Engineer: What kind of surface does this nanobody cover on the bacterial molecular chaperone Tir?

The target sequence is: MVDKFNLIKGFLNDMEISITKEDKAEELVIVEDEENGIKNLVIDCEAPIVVLEQVIMKVPQNKNTLYKRLLQLNRELVHGAFVVDEAETYIIFRDTLQLENLDRNELEGSIHALTLALSEYGSELLEYV

The starting binder is: EVQLLESGGGEVQPGGSLRLSCAASGFTFSAHLMSWYRQAPGKQREWVSTIGLGGLTSYAESVKGRFTISRDNAKNTLYLQMSSLRAEDTAVYYCAKVKYLSRPKSESNVSYWGQGTLVTVKP

Computed backbone of the complex, before any changes:
């Protein structure tokens, strides 16, 4: 049986993404690549999936305008989506991948979708703060 | 082995305050999100509050402004400061290790539950 968690850690190292915290028993890492906007990105192996999740911003007072815009932006994302938590406190980038067939391209594609979204839309989202 | 042990429950008058604690062990506490849930007699267990990475906090609407969640990563301890308590806050309060900030209300988000501590607000 291939240890998918160790494989993921290897991919992260090859991508030069820093692992800042690890829980080996729970197969979870917290990662950072501050130059590309990756801050406290959670990567969690929860068979049969891998979950990626990062807080992007607080929900602002004019939230309904933002929610509509985020739904529109989600059509442009290569992977994952901007979501709001059930308490409407934070906007979160969230993606899920299949663990069984996971390769570097899938993990890198998900992380790249986040970095690209922050690069392309980050300034616009900040105007709602 | 993950262990979560709540304490600090008891009886209090309406308008009173209590501080709940949850001692955690068996995992990297600082890498995980932690929540409080509660279950009133005859009701489903409901989410109360979550504290995430970097100190990010969120609260159920029913407790905003009255409850404060906090953590001490050096002591592996989660706290819930409860004030302005009401009769409807009477419940068993559970410490929970949770997976994601995006789904604080879903019990499927909980990886481990504590044993619970009873809070009773007298009528």
């Amino acid at each position: 049986m291939v240890d998918k968690f160790n494989l993921i850690k290897g991919f992260l190292n090859d991508m030069e993404i820093s692992i800042t915290k690890e829980d080996k028993a729970e197969e979870l890492v917290i990662v950072e690549d501050e130059e590309n906007g990756i801050k406290n990105l959670v990567i969690d192996c929860e068979a049969p999936i891998v979950v990626l999740e990062q807080v992007i911003m607080k929900v602002p007072q004019n939230k309904n305008t933002l929610y509509k815009r985020l739904l529109q932006l989600n059509r442009e994302l290569v992977h994952g989506a901007f979501v709001v938590d059930e308490a409407e406190t934070y906007i979160i980038f969230r993606d899920t991948l299949q663990l069984e067939n996971l390769d570097r391209n899938e993990l890198e594609g998900s992380i790249h979708a986040l970095t690209l979204a922050l690069s392309e839309y980050g300034s616009e989202l900040l105007e709602y703060v | 082995e993950v262990q979560l042990l709540e304490s600090g429950g008891g009886e209090v008058q309406p308008g009173g305050s209590l501080r709940l604690s949850c001692a955690a062990s068996g995992f990297t506490f600082s890498a995980h999100l932690m929540s409080w849930y509660r279950q009133a007699p005859g009701k489903q267990r409901e989410w109360v509050s979550t504290i995430g990475l970097g100190g990010l906090t969120s609260y159920a609407e029913s407790v905003k402004g009255r409850f404060t969640i906090s953590r001490d990563n050096a002591k592996n301890t989660l706290y819930l400061q409860m004030s302005s308590l009401r009769a409807e806050d009477t419940a068993v309060y559970y410490c929970a290790k949770v997976k994601y900030l995006s789904r604080p209300k879903s019990e499927s988000n909980v990886s481990y539950w504590g044993q619970g501590t009873l809070v009773t607000v007298k009528p």

Analyst: It covers mostly strands and neighbouring loops, where acidic side chains lie among hydrophobic ones. All the structures and outcomes here are computed, with no experimental test behind them. Numbering runs sequentially along each chain, without an antibody scheme.

The binder's CDR1 sits by target Lys21, Asp23 and Glu26, while CDR2 covers Ile30, Val55 and Tyr90. CDR3 reaches across the target's Asp44, Glu46 and Glu53 to the loop carrying Glu86.

Engineer: How does the first round, Thr28→Ala/Lys105→Leu, fare?

Analyst: It is predicted to be beneficial, and becomes the working design. In CDR1, Ala28 gives up threonine's hydrogen bond to the backbone of target Glu22 but keeps its own backbone bond to Asp23. In CDR3, Leu105 rests against target Glu86 as lysine did and adds a backbone hydrogen bond to it. That gain may outweigh the loss, though neither substitution can be credited separately.

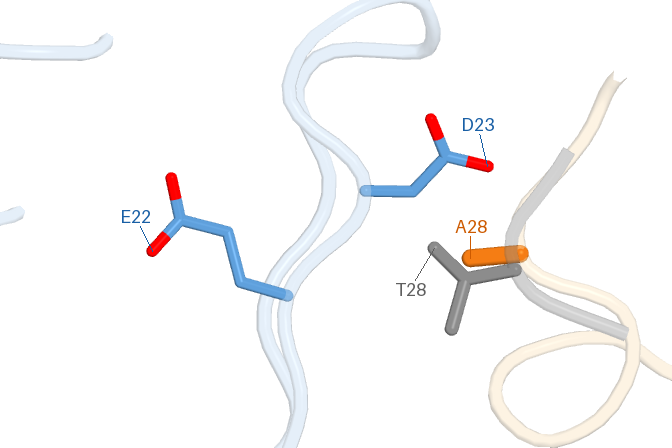
Thr28→Ala beside target Glu22 and Asp23, with the old side chain gray, the new one orange and target residues blue. Throughout, dashed lines are the polar contacts of just the one model drawn; the text goes by what most predictions agree on, which may be fewer bonds.

Engineer: What about Ala28→Tyr?

Analyst: That is predicted to be strongly deleterious. Binder Ala28 lies against target Asp23, bonded through its backbone, and with tyrosine there the binder has no reliable placement. The ring may be too bulky for such a close approach.

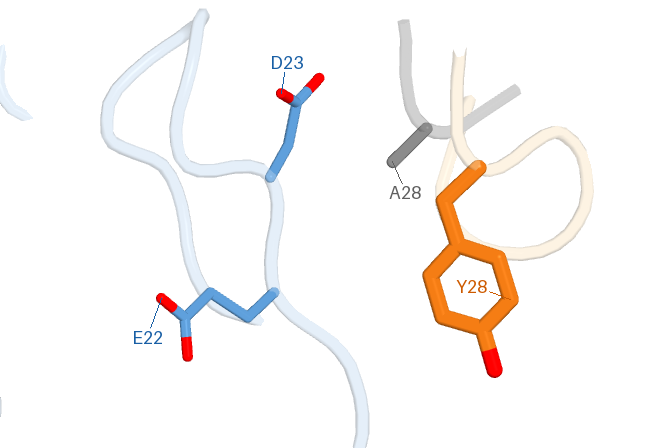
Ala28→Tyr with target Glu22 and Asp23.

Engineer: And Tyr100→Asn/Arg103→Asp in CDR3?

Analyst: The predicted effect is severely deleterious. Binder Tyr100 hydrogen-bonds to target Asp44 and lies across Val51 and Glu53, a surface asparagine would struggle to cover. Binder Arg103 is near target Arg94, so reversing its charge might ease repulsion, but the variant's position is too uncertain to show any new pairing.

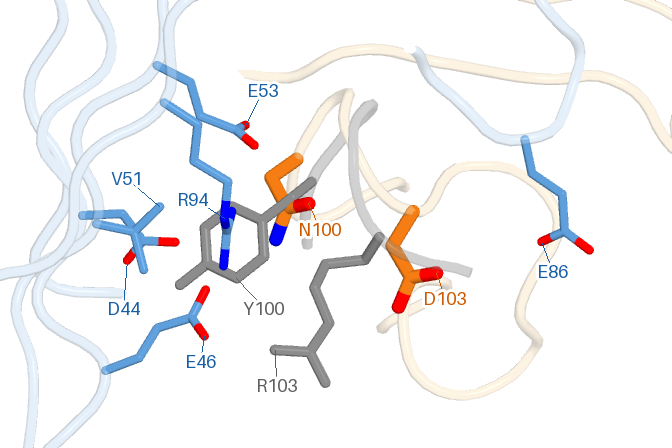
Tyr100→Asn/Arg103→Asp among target Asp44, Val51, Glu53 and Arg94.

Engineer: What does Ala31→Ile do?

Analyst: It is predicted to be neutral, so alanine stays. In CDR1, Ala31 only grazes target Lys21, Leu28 and Ile30. Isoleucine makes fuller contact, with Lys21, Glu22, Asp23 and Leu28, but binder Ser30 loses its backbone hydrogen bond to Lys21. The extra packing and the lost bond plausibly cancel.

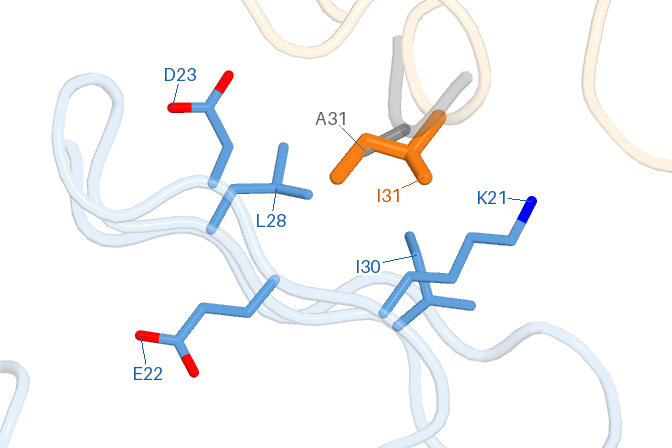
Ala31→Ile beside target Lys21, Glu22, Asp23, Leu28 and Ile30.

Engineer: How about its neighbours, with Ser30→Trp/His32→Asn?

Analyst: Together they are predicted to be highly deleterious. Binder Ser30 bonds through its backbone to target Lys21, while His32 hydrogen-bonds to target Asp23 and touches Glu26. No dependable complex emerges afterwards. Tryptophan could crowd this edge, or the shorter asparagine could fail to reach the acids.

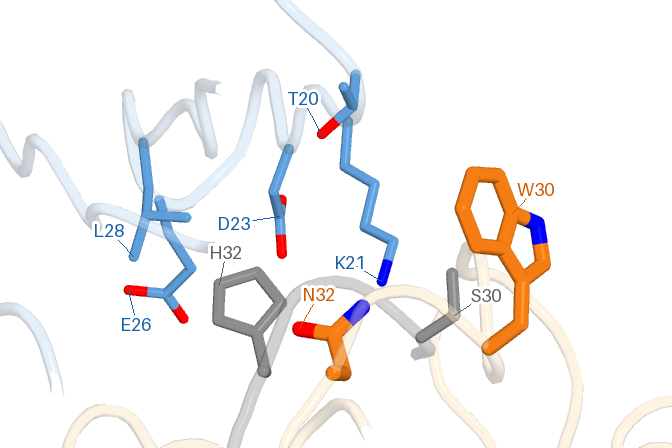
Ser30→Trp/His32→Asn with target Lys21, Asp23 and Glu26.

Engineer: What comes of Ala28→His/Ser58→Asn?

Analyst: A strongly deleterious result is predicted. The substitutions affect separate places: binder Ala28 against target Asp23, and CDR2's Ser58 against target Thr89. Both side chains grow, which may spoil a close fit, but the docking becomes too uncertain to say where the trouble lies.

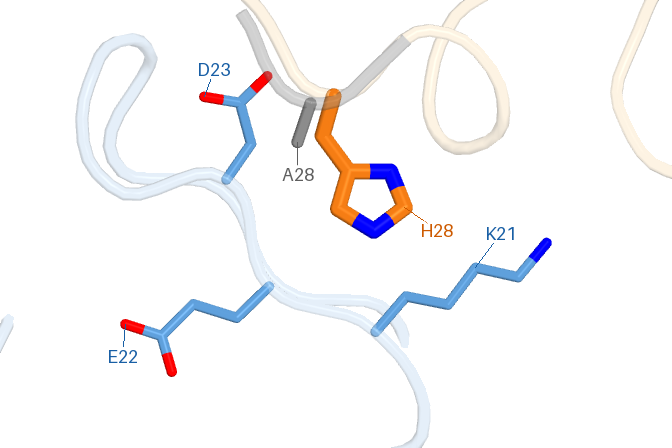
Ala28→His near target Lys21, Glu22 and Asp23.

Engineer: And Ser30→Trp/His32→Tyr?

Analyst: This round is also predicted to be highly deleterious. Tyrosine keeps a ring at binder position 32, yet no convincing arrangement replaces the original contacts with target Lys21, Asp23 and Glu26. Trp30 is common to both versions of this pair and is a reasonable suspect, although both also remove His32.

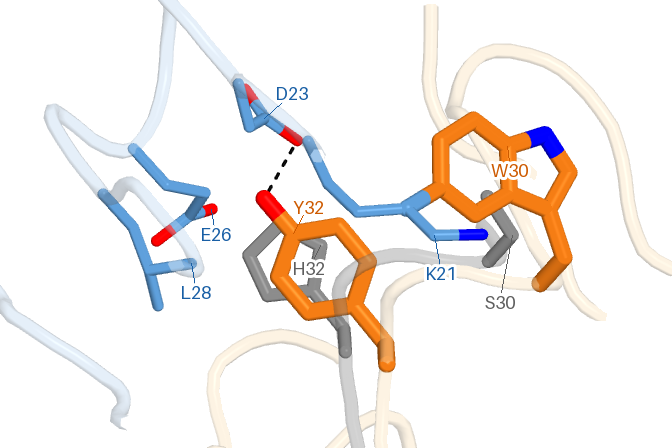
Ser30→Trp/His32→Tyr with target Lys21, Asp23, Glu26 and Leu28.

Engineer: Back in CDR3, what happens with Tyr100→Asn/Ser102→Gln?

Analyst: The pair is predicted to be severely deleterious, leaving the binder's placement unresolved. In the working design, Ser102 hydrogen-bonds to target Glu53 and Arg94. Glutamine is polar too, but may be too long for that geometry. Losing the ring of binder Tyr100 from target Asp44, Val51 and Glu53 could equally be responsible.

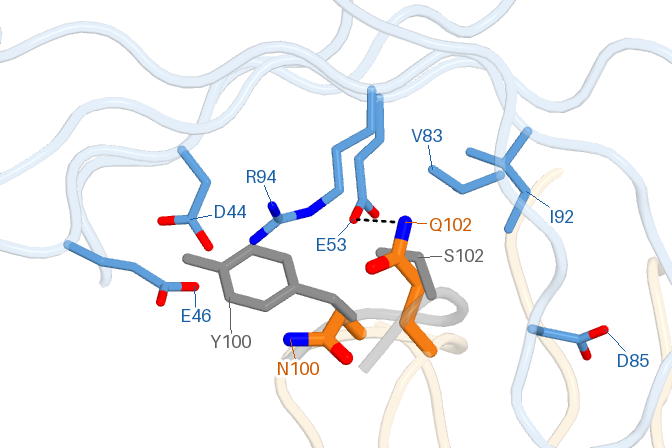
Tyr100→Asn/Ser102→Gln among target Asp44, Glu53, Ile92 and Arg94.

Engineer: What about Ser102→Tyr/Arg103→Phe?

Analyst: The prediction is again strongly deleterious. Phenylalanine removes the binder's positive charge near target Arg94, while tyrosine replaces the small serine bonded to Glu53 and Arg94. Adjacent aromatic rings may be hard to fit there, though there is no trustworthy structure from which to read new contacts.

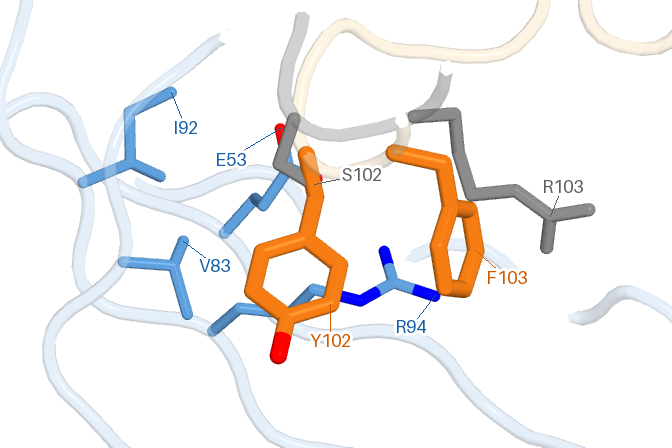
Ser102→Tyr/Arg103→Phe laid onto the earlier design's pose, with target Glu53, Val83, Ile92 and Arg94.

Engineer: How does Leu105→Val fare?

Analyst: It is predicted to be beneficial and enters the working design. Valine keeps leucine's packing and backbone hydrogen bond with target Glu86, and the gains appear elsewhere. Binder Arg103 now leans on Glu86, Ser106 bonds to it through the backbone, and Lys99 settles against target Glu46. The shorter, beta-branched side chain may help CDR3 seat more closely.

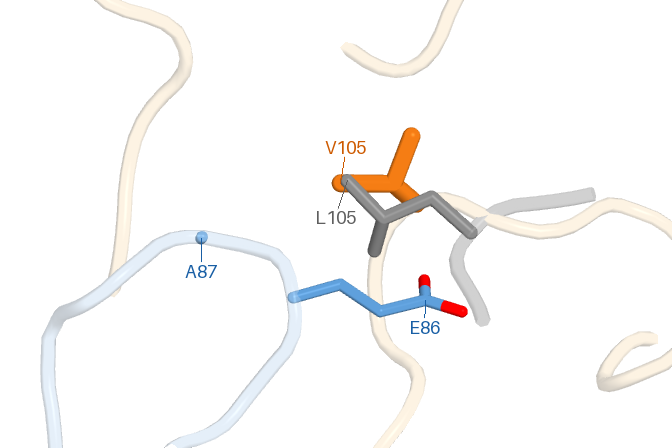
Leu105→Val beside target Glu86 and Ala87.

Engineer: And Ala31→Phe/Lys99→Arg?

Analyst: That combination is predicted to be highly deleterious. Binder Phe31 presses on target Lys21 and Glu22, where alanine made little contact, and Ser30 loses its backbone bond to Lys21. Binder Arg99 keeps lysine's salt bridge to target Glu46 and adds bridges to Glu26 and Asp44. Isoleucine at 31 costs the same backbone bond with a neutral result, so these contacts don't explain so large a decline.

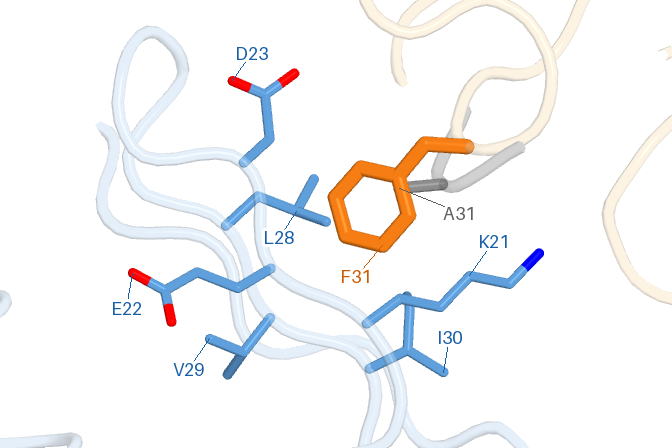
Ala31→Phe near target Lys21, Glu22, Leu28 and Ile30.

Engineer: What does Ser102→Tyr do alone?

Analyst: By itself it is predicted to be strongly deleterious. Tyrosine retains the backbone-to-backbone bond with target Glu86, lies against Asp85 and Arg94, and hydrogen-bonds to Arg94. However, serine's hydrogen bond to target Glu53 disappears. I infer that a small hydroxyl placed at that carboxylate matters more than extra contact nearby.

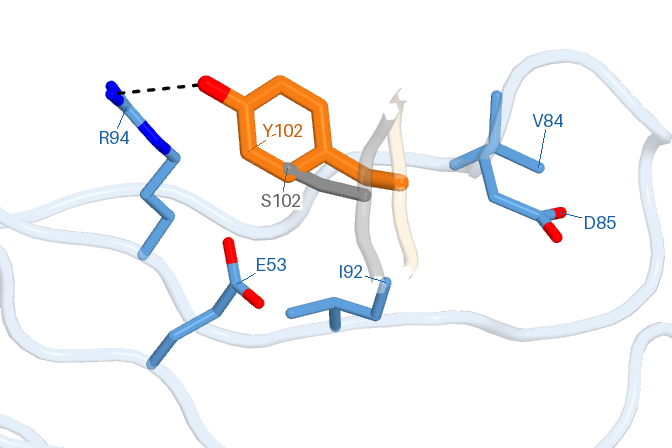
Ser102→Tyr with target Glu53, Asp85, Ile92 and Arg94.

Engineer: What comes of Tyr100→His/Arg103→Gly?

Analyst: The predicted effect is beneficial, and both substitutions are carried forward. Binder His100 preserves the hydrogen bond to target Asp44 and the contact with Val51, while trading contact with Glu53 for Glu46. Gly103 gives up arginine's contact with target Glu86.

Binder Ser102 now touches target Ile92 and bonds to Arg94, but loses its backbone bond to Glu86. Binder Lys99 also loses its salt bridge to Glu46, and Leu101 leaves target Tyr90. Unlike asparagine, histidine remains a hydrogen-bonding ring, and glycine may let the loop relax, but their contributions can't be separated.

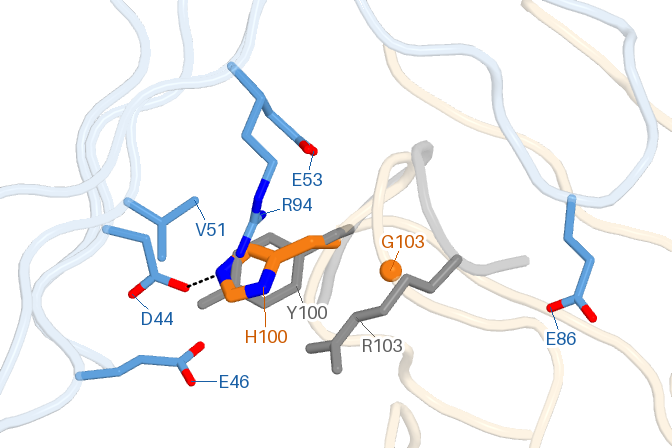
Tyr100→His/Arg103→Gly among target Asp44, Glu46, Val51, Glu86 and Arg94.

Engineer: How about Lys97→Tyr/Leu101→Asn?

Analyst: This round is predicted to be severely deleterious. At binder position 97, a salt bridge with target Glu26 becomes a hydrogen bond. Asn101 keeps the backbone bond to target Glu53 but abandons leucine's contact with Ile92, instead touching Val51 and bonding to Glu46 and Arg94.

Binder His100 shifts to target Val42, losing its Asp44 bond and Val51 contact, and even binder Ala28 loses its bond to Asp23. The new polar contacts seem a poor exchange for a charge pair and hydrophobic packing.

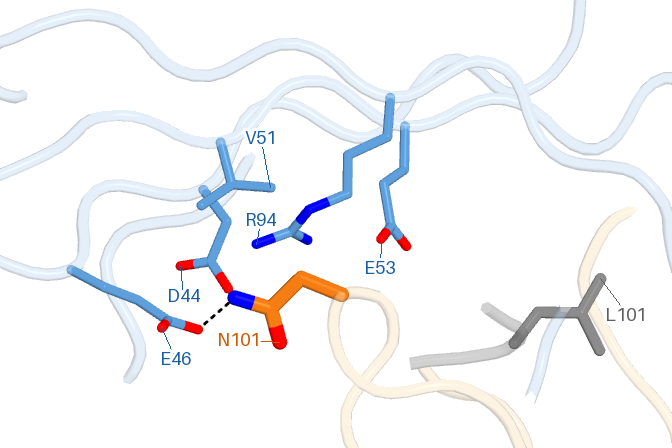
Leu101→Asn, with the old binder laid onto the new pose, near target Glu46, Val51, Glu53 and Arg94.

Engineer: And Ala28→Lys/His100→Lys?

Analyst: A highly deleterious outcome is predicted, with no well-defined complex. Lysines might seem suited to these sites, since binder Ala28 meets target Asp23 and His100 meets target Asp44 and Glu46. Apparently opposite charge is not enough: a long, flexible chain may not reproduce alanine's close fit or the ring's contact with Val51.

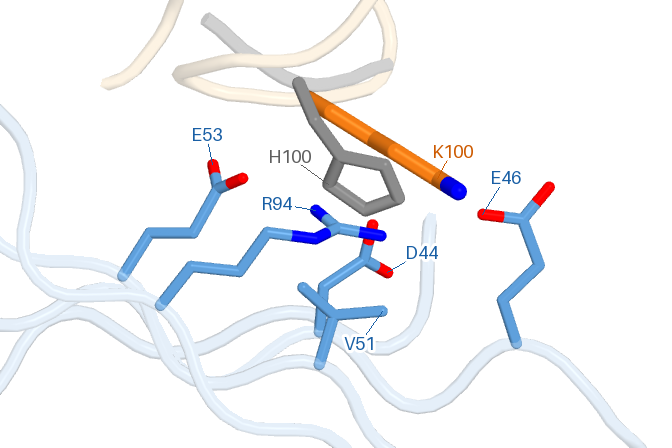
His100→Lys among target Asp44, Glu46, Val51 and Glu53.

Engineer: What happens with Gly54→Lys/Leu101→Met?

Analyst: It is predicted to be strongly deleterious. In CDR2, Gly54 only brushes target Asn40; lysine rests against it, while binder Leu53 loses that contact. Met101 keeps the backbone bond to target Glu53 and the packing against Ile92, and reaches Tyr90, while binder His100 gains contact with Glu53. Since methionine preserves leucine's contacts, the lost glycine may be the problem, but the pair doesn't establish that.

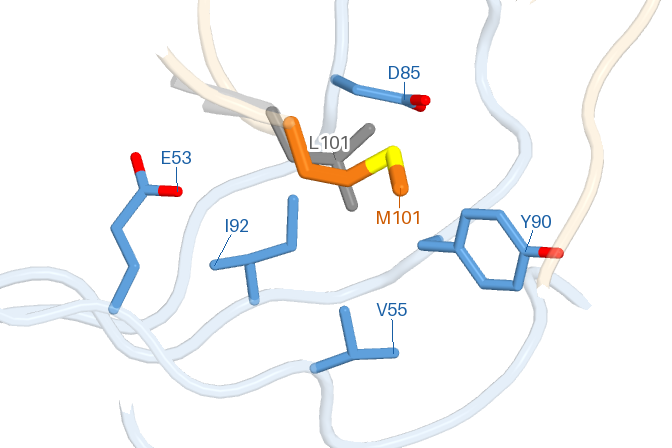
Leu101→Met with target Glu53, Val55, Tyr90 and Ile92.

Engineer: What about Val105→Leu/Ser111→Ala?

Analyst: The pair is predicted to be beneficial and joins the working design. Binder Leu105 keeps valine's contacts with target Glu86 and extends to Ala87. Binder position 111 makes no lasting target contact as either residue. Elsewhere, binder Ser30 gains contact with target Lys21, and Ser102 loses contact with target Ile92.

Valine is favored over leucine in the earlier round, so either the preference depends on the altered CDR3 or Ala111 helps indirectly. The contacts don't settle which.

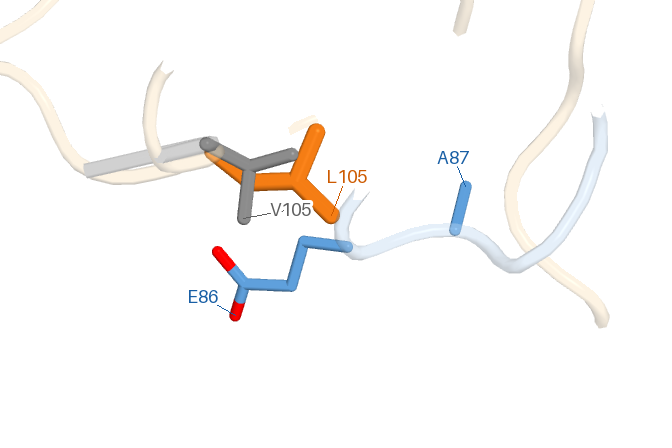
Val105→Leu beside target Glu86 and Ala87.

Engineer: Which design comes out best overall?

Analyst: The one carrying Thr28→Ala/Tyr100→His/Arg103→Gly/Lys105→Leu/Ser111→Ala. Together these are predicted to be strongly beneficial relative to the start, and the interface is modelled with confidence. In this complex, binder His100 hydrogen-bonds to target Glu46 rather than Asp44, still lying against Val51.

Its sequence is: EVQLLESGGGEVQPGGSLRLSCAASGFAFSAHLMSWYRQAPGKQREWVSTIGLGGLTSYAESVKGRFTISRDNAKNTLYLQMSSLRAEDTAVYYCAKVKHLSGPLSESNVAYWGQGTLVTVKP

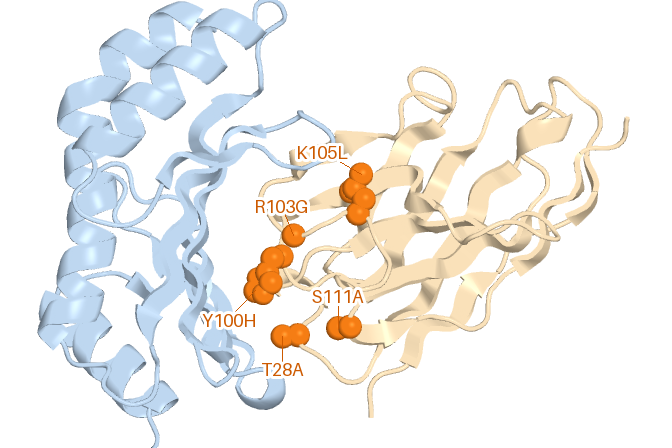
The whole final complex, with the target pale blue, the binder pale orange and side chains that differ from the start as orange spheres.

Engineer: So what does this target want from a binder?

Analyst: The predictions favor a CDR3 that fits the acidic strands closely. That means positive Lys97 at target Glu26, a hydrogen-bonding ring at binder position 100 over target Val51, hydrophobic Leu101 against target Ile92, and small Ser102 bonded to target Glu53 and Arg94. Glycine is accommodated at binder position 103, and leucine or valine suits 105, whose backbone bonds to target Glu86.

In CDR1, they favor small residues at 28 and 30, with His32 facing target Asp23 and Glu26. The binder's Trp47, Leu53 and Leu56 supply hydrophobic packing and its Thr57 backbone bonds to target Tyr90, though no round varies these.

They disfavor tyrosine at binder position 28 or 102, and show no gain from enlarging 31. With less certainty, because the substitutions come in pairs, they also argue against tryptophan at 30, lysine at 54, asparagine at 101 and removing the ring at 100. Even on this acidic surface, no round that adds positive charge is predicted to help.